Mutating a nanobody against FAD assembly factor SdhE

The target is FAD assembly factor SdhE from Gammaproteobacteria: MTPEEKKRRLVWQCRRGLKETDVVLNAYLDEHFLTATAEHQALFERLLACQDADMFEWFTGRTVPDDRELDAFVRHMLALLGRKD

The starting nanobody, numbered sequentially along its chain, is: EVQLVESGGGVVQPGGSLRLSCAASGFSISSSFLYWYRQAAGIERELIARIYISGSTSYVDSVKGRFTISRDNSENTMYLQMNSLRAEDTGLYYCAALHIDRVRPRLGSYWGQGTLVTVSS

Modelled complex:
């Protein structure tokens, strides 16, 4: 499956019904997924498999993921999305 | 203290135009996703326009080609230019921001109080 085909499938998975999570997930998918490394693409897909309430807490900084790779990826995602001061 | 303050609402005839403003204080809009929502009486609010931190924009189909979201980072203010207004555009218009603190990175969510737009003949 090409990254472009994968991106089209992931559009539905980014529609979670929580405004904050949808915004972050869709912004990353729209602006960064196709140019990300295969490792980061896989971590994004892994993030989408997590529960919405967990992602909300991670994105707002209330808790962090238990998995160290996922924690680093969440921080990477948010820092990347905020770079355009 | 964080604030978002909408202005520019009013009464306008069908086919008319309005420009809404959303002035932010207490955080930078340059590192924020910015939104306009609207709420008609008796209906849940709907997202109508979005501008990403990158500057990319998106719109719900019912306003595409008629509404333009924009921002002025130097004035810390977002705008919604509304043209070709219709009766169904009547409602309370809210601005919202989803700010990324780049140091910690995490989100903060902020909402305005709303400004009323009435389109009537």

All structures and effects on binding described here are computed rather than measured, and may be mistaken.

The first variant combines Ile53Tyr and Ser54Tyr in CDR2 of the nanobody. In the starting design, our initial reference, Ile53 rests against target Gly82 and Lys84, and Ser54 hydrogen-bonds to target Glu31. The pair is a predicted loss. No reliable pose emerges; two large rings may crowd this loop, but neither mutation can be blamed individually.

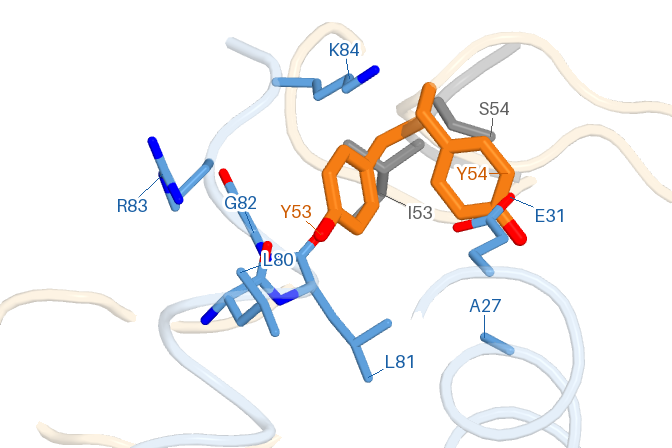
Ile53Tyr and Ser54Tyr are laid onto the reference pose near target Glu31, Gly82 and Lys84, with old side chains gray, new ones orange and target residues blue. The close-ups each come from a single predicted structure, whose polar contacts are dashed; the discussion ignores those that don't recur across predictions.

Phe33Ile replaces a CDR1 ring that touches target Val23, Ala27 and Leu81. It is predicted to be harmful. The modelled complex becomes uncertain, perhaps because isoleucine cannot fill the ring's space with the surrounding residues as they stand.

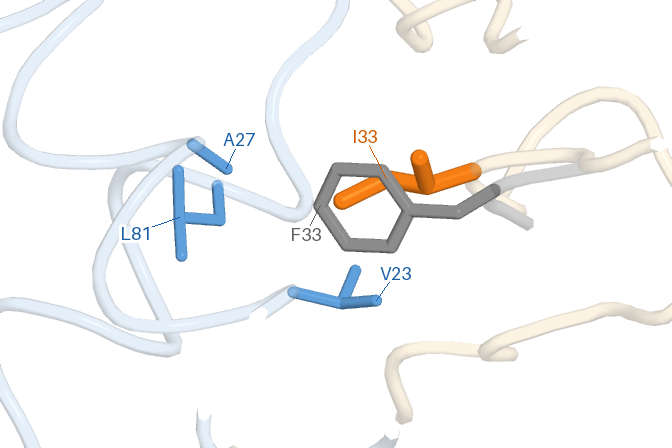
Phe33Ile is shown with target Val23, Ala27 and Leu81.

In CDR3, Leu107Gln changes a residue that lies against target Val24, Phe59 and Leu78 and forms a backbone-to-backbone hydrogen bond with Phe59. This variant is inferior by the score and cannot be placed with confidence. A polar amide is probably a poor match for so hydrophobic a patch.

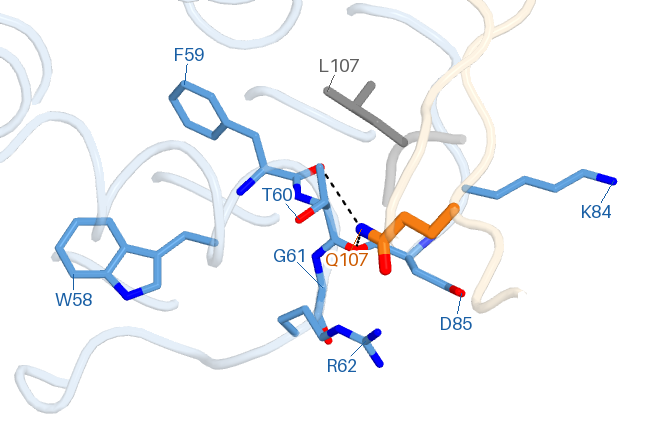
Leu107Gln is shown with target Trp58, Phe59, Thr60 and Gly61.

Pro105Trp puts a bulky ring where the nanobody's proline meets target Leu78 and Ala79. The mutation is predicted to be damaging. With no dependable pose to inspect, crowding against the target helix and loss of proline's restraint on the loop are both plausible causes.

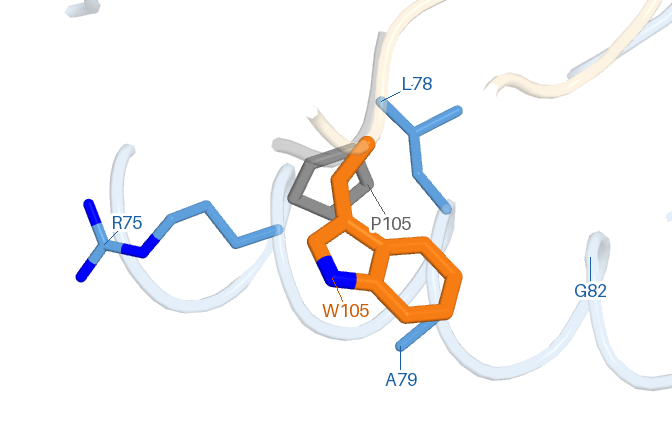
Pro105Trp appears beside target Arg75, Leu78 and Ala79.

Next along the loop, Arg106Ile alters the residue lying over target Thr60 and Gly61. It is predicted to be tolerated, and the reference stays. Isoleucine keeps both contacts, which suggests that they do not need a positive charge. Elsewhere, nanobody Tyr52 loses its hydrogen bond to target Asp30, and Arg102 its packing against target Gly82, at no evident net cost.

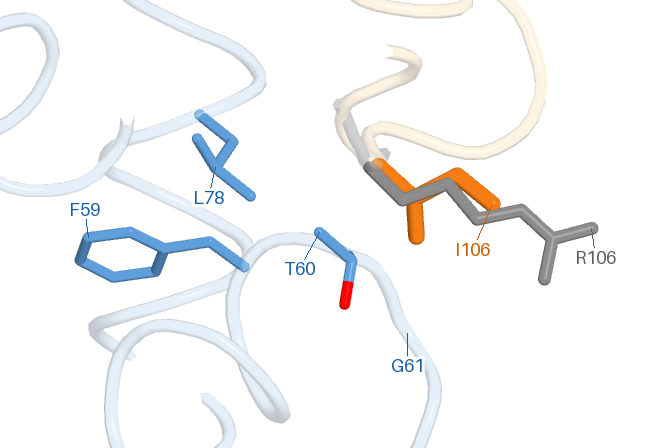
Arg106Ile is shown with target Thr60 and Gly61.

Leu107Met returns to the leucine that contacts target Val24, Phe59 and Leu78. The change is predicted to be harmless, though it is not kept. Methionine preserves the backbone bond and packing with Phe59 but trades Val24 and Leu78 for target Glu20, Phe56 and Thr60, while nanobody Ile100 loses touch with target Leu81. A different nonpolar side chain apparently serves where glutamine does not.

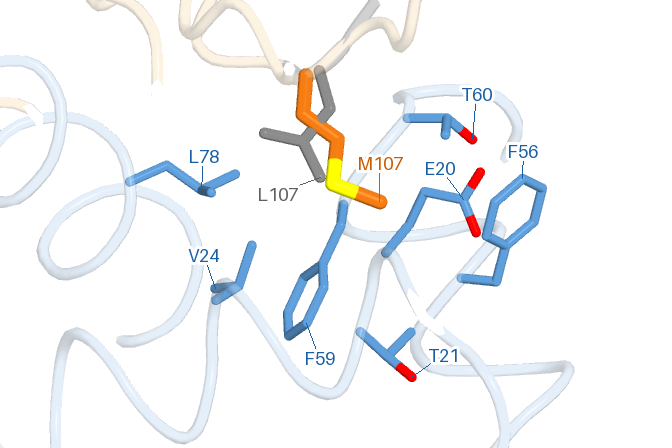
Leu107Met sits among target Glu20, Val24, Phe56, Phe59 and Thr60.

Ser109Ala removes the hydroxyl from a CDR3 residue that hydrogen-bonds to target Glu20. The result is a predicted loss, with no well-defined pose. Since little else separates serine from alanine, the bond to the carboxylate probably matters.

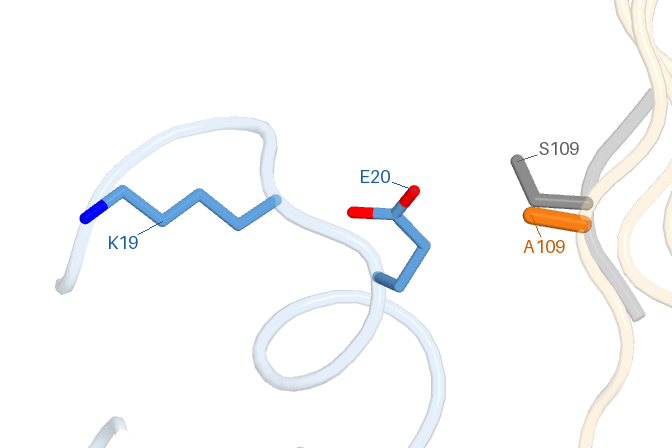
Ser109Ala is shown with target Lys19 and Glu20.

Arg102Lys keeps the charge of a CDR3 residue that touches target Gly82 and Arg83 and hydrogen-bonds to the Gly82 backbone. By the score the variant is level with the reference, which is retained. Lysine finds no stable partner, and nanobody Ile53 loses contact with target Lys84, so the arginine's interactions seem to add little overall.

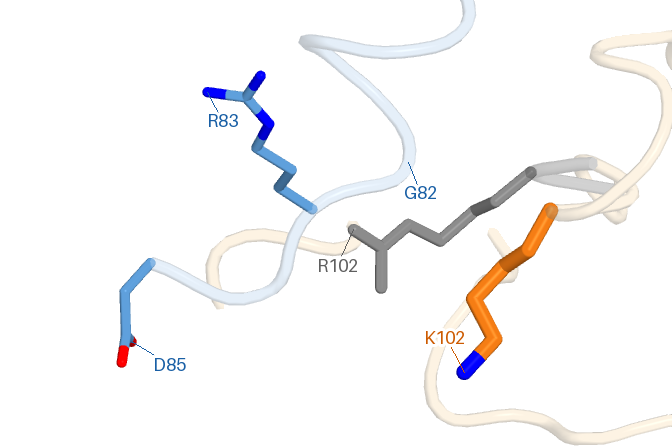
Arg102Lys appears with target Gly82, Arg83 and Asp85.

Leu107Ile moves the branch point of the side chain facing target Val24, Phe59 and Leu78. This brings a predicted gain, and the variant becomes the reference. Isoleucine keeps Val24, Phe59 and the backbone bond, gives up Leu78 and adds target Glu20 and Thr60; nanobody Pro105 no longer reaches target Ala79. Branching nearer the backbone may steady this stretch of the loop while keeping it hydrophobic.

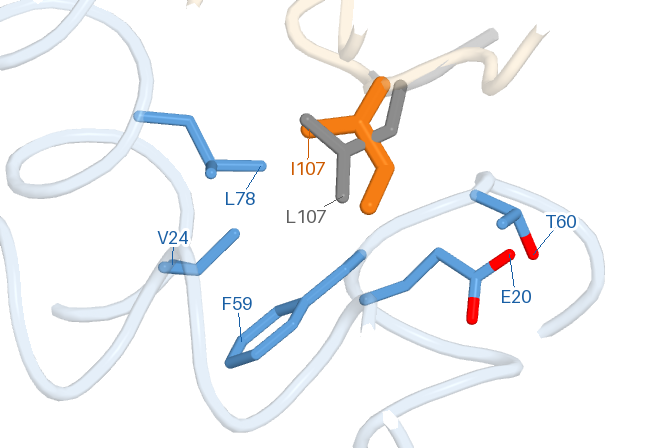
Leu107Ile is shown with target Glu20, Val24, Phe59, Thr60 and Leu78.

On that background, Arg104Glu reverses the charge of a CDR3 residue whose backbone hydrogen-bonds to target Arg75. The predicted loss is large, and the complex has no trustworthy arrangement. A backbone contact does not readily explain this, although the side chain might affect the loop's shape or charge balance.

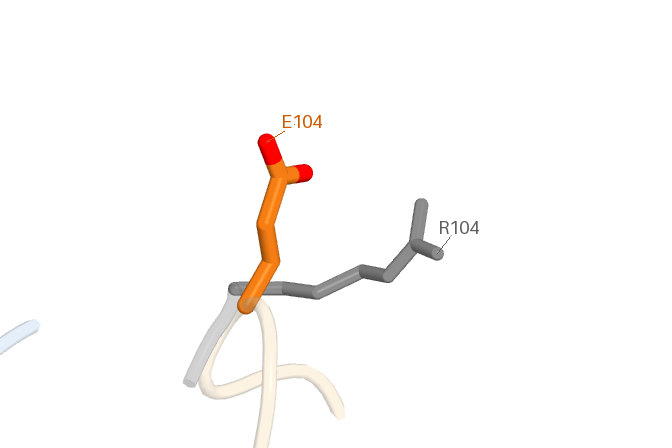
Arg104Glu is shown alone, with no target residue near enough to draw.

Tyr52His puts a smaller, more polar ring at a CDR2 position that contacts target Ala27, Asp30 and Glu31 and hydrogen-bonds to Asp30. It is predicted to be severely damaging. The pose is unresolved, but histidine may cover the helix surface around Ala27 poorly.

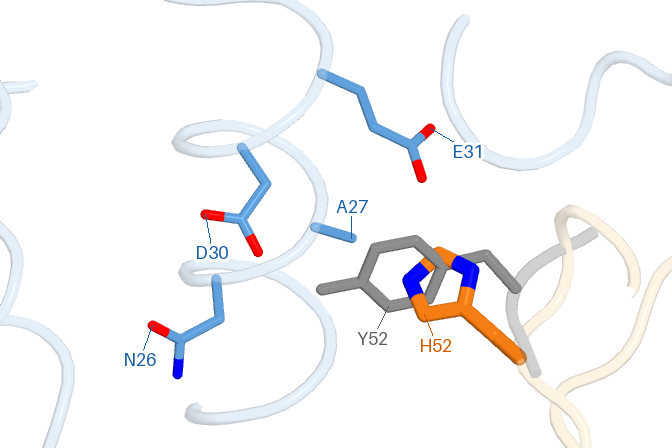
Tyr52His appears beside target Asn26, Ala27, Asp30 and Glu31.

Phe33Ile and Tyr52Leu together replace the rings that contact target Val23, Ala27 and Leu81, and target Ala27, Asp30 and Glu31, respectively. The variant is superior by the score, and both mutations join Leu107Ile in the reference. Ile33 touches only Val23, while Leu52 covers Ala27 and Glu31 without the Asp30 hydrogen bond, which therefore looks dispensable. Phe33Ile alone is a predicted loss in the starting design, so context may matter, with the two aliphatic side chains perhaps fitting well together. Tyr52Leu has not been tested alone and position 107 has also changed since then, so the credit cannot be divided.

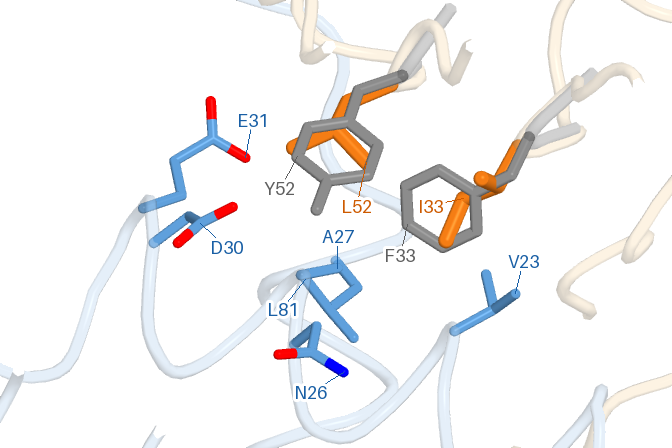
Phe33Ile and Tyr52Leu are shown with target Val23, Ala27, Asp30, Glu31 and Leu81.

Ile53His changes the CDR2 residue resting on target Gly82 and Lys84. It is far inferior by the score. Yet histidine hydrogen-bonds to the backbone of target Leu81 and Arg83 and lies against Arg83 and Lys84. In CDR3, Ile100 gains target Leu78, while Arg102 loses its contact with Arg83 and a bond to the backbone of target Ala79. The new bonds may not repay the cost of burying a polar ring and disturbing the neighbouring loop.

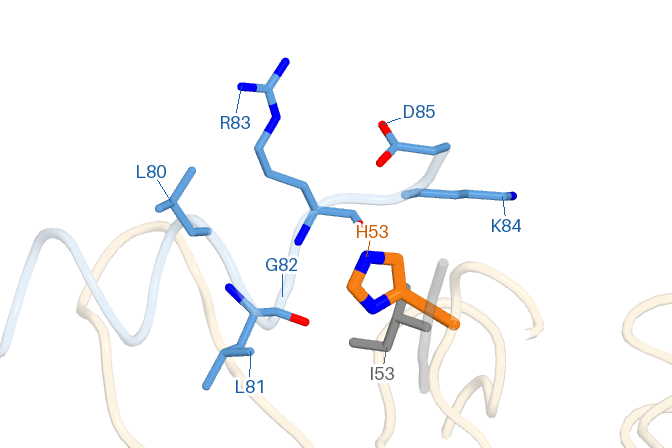
Ile53His is shown along target Leu81, Gly82, Arg83 and Lys84.

Tyr35Thr shortens a CDR1 side chain that contacts target Val23. The mutation is predicted to be advantageous and is carried into the reference. Threonine only grazes Val23, so direct contacts do not explain the gain; removing the ring may let its neighbours settle more comfortably.

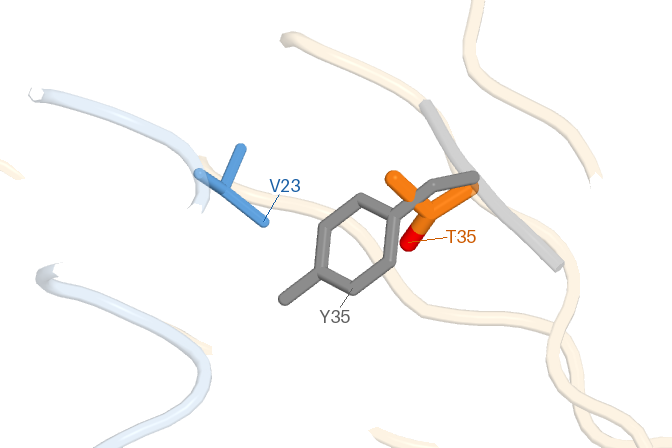
Tyr35Thr appears with target Val23.

Arg106Gly removes the CDR3 side chain lying over target Thr60 and Gly61. It is predicted to be harmful. Glycine merely brushes target Phe59, Thr60 and Leu78, while nanobody Ser54 loses its bond to target Glu31 and Pro105 its contact with Leu78. Given that isoleucine is tolerated here, lost bulk or added flexibility is a likelier cause than lost charge.

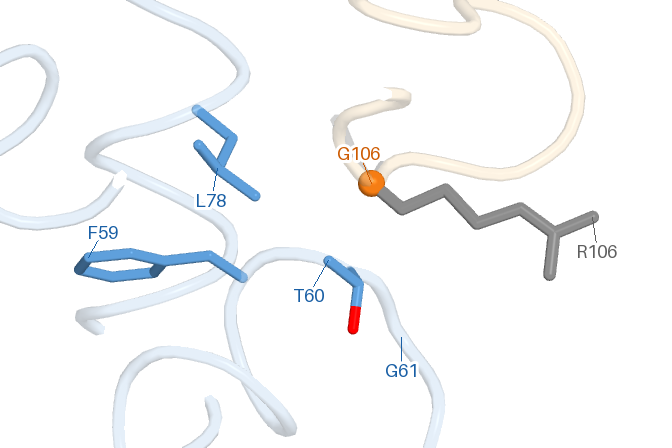
Arg106Gly is shown with target Phe59, Thr60, Gly61 and Leu78.

Ser30Tyr enlarges a CDR1 residue that hydrogen-bonds to target Lys84. There is no clear predicted gain or loss, and the reference is unchanged. Tyrosine leans against Lys84 instead, and nanobody Ser56 loses a hydrogen bond to target Glu31. The new packing may roughly offset the lost polar contacts.

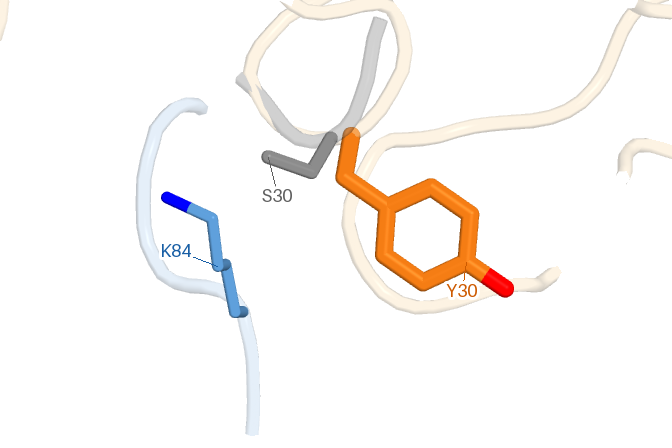
Ser30Tyr appears with target Lys84.

The best design overall carries Phe33Ile, Tyr35Thr, Tyr52Leu and Leu107Ile. It is far superior to the start by the score, and its interface is modelled with confidence.

Its sequence is: EVQLVESGGGVVQPGGSLRLSCAASGFSISSSILTWYRQAAGIERELIARILISGSTSYVDSVKGRFTISRDNSENTMYLQMNSLRAEDTGLYYCAALHIDRVRPRIGSYWGQGTLVTVSS

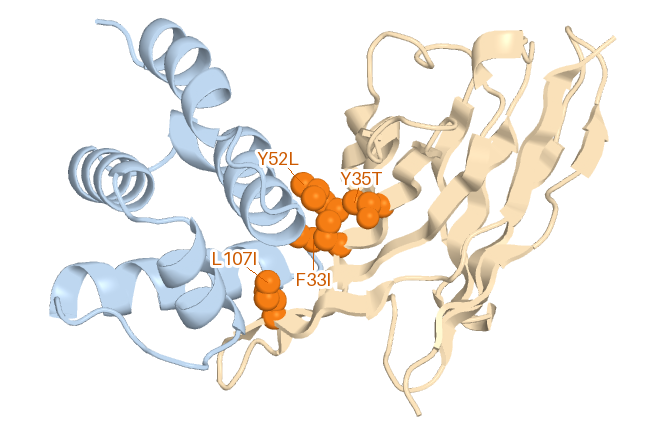
The whole final complex is shown with the target pale blue, the nanobody pale orange and the side chains that differ from the start as orange spheres.

Against SdhE, the predictions favor compact nonpolar side chains bordered by small hydrogen-bonding ones. In CDR3, position 107 pairs its backbone with target Phe59 and does best with isoleucine, though leucine and methionine also serve. Pro105 lies against target Arg75 and Leu78, position 106 needs a side chain, charged or not, over target Thr60 and Gly61, and Ser109 supplies a hydroxyl for target Glu20. Along the target helix from Val23 to Glu31, the preferred combination is Ile33 with Leu52, plus the smaller threonine at 35, while Ile53 suits target Gly82 and Lys84.

The final model also has contacts that no variant tests individually. Nanobody Tyr37 and Trp111 meet target Lys19, Leu98 covers target Glu20 and Val23, and Ile100 touches target Leu81 and Gly82. Nanobody Arg50 forms a salt bridge with target Asp30, and Ser54 and Ser56 hydrogen-bond to target Glu31.

Nanobody positions 30 and 102 tolerate the substitutions tried. The predictions argue against glutamine at 107, histidine at 52 or 53, paired tyrosines at 53 and 54, glutamate in place of Arg104, tryptophan at 105, glycine at 106 and loss of the Ser109 hydroxyl. They also favor judging neighbouring mutations together, since a mutation that is a predicted loss alone can belong to a superior combination.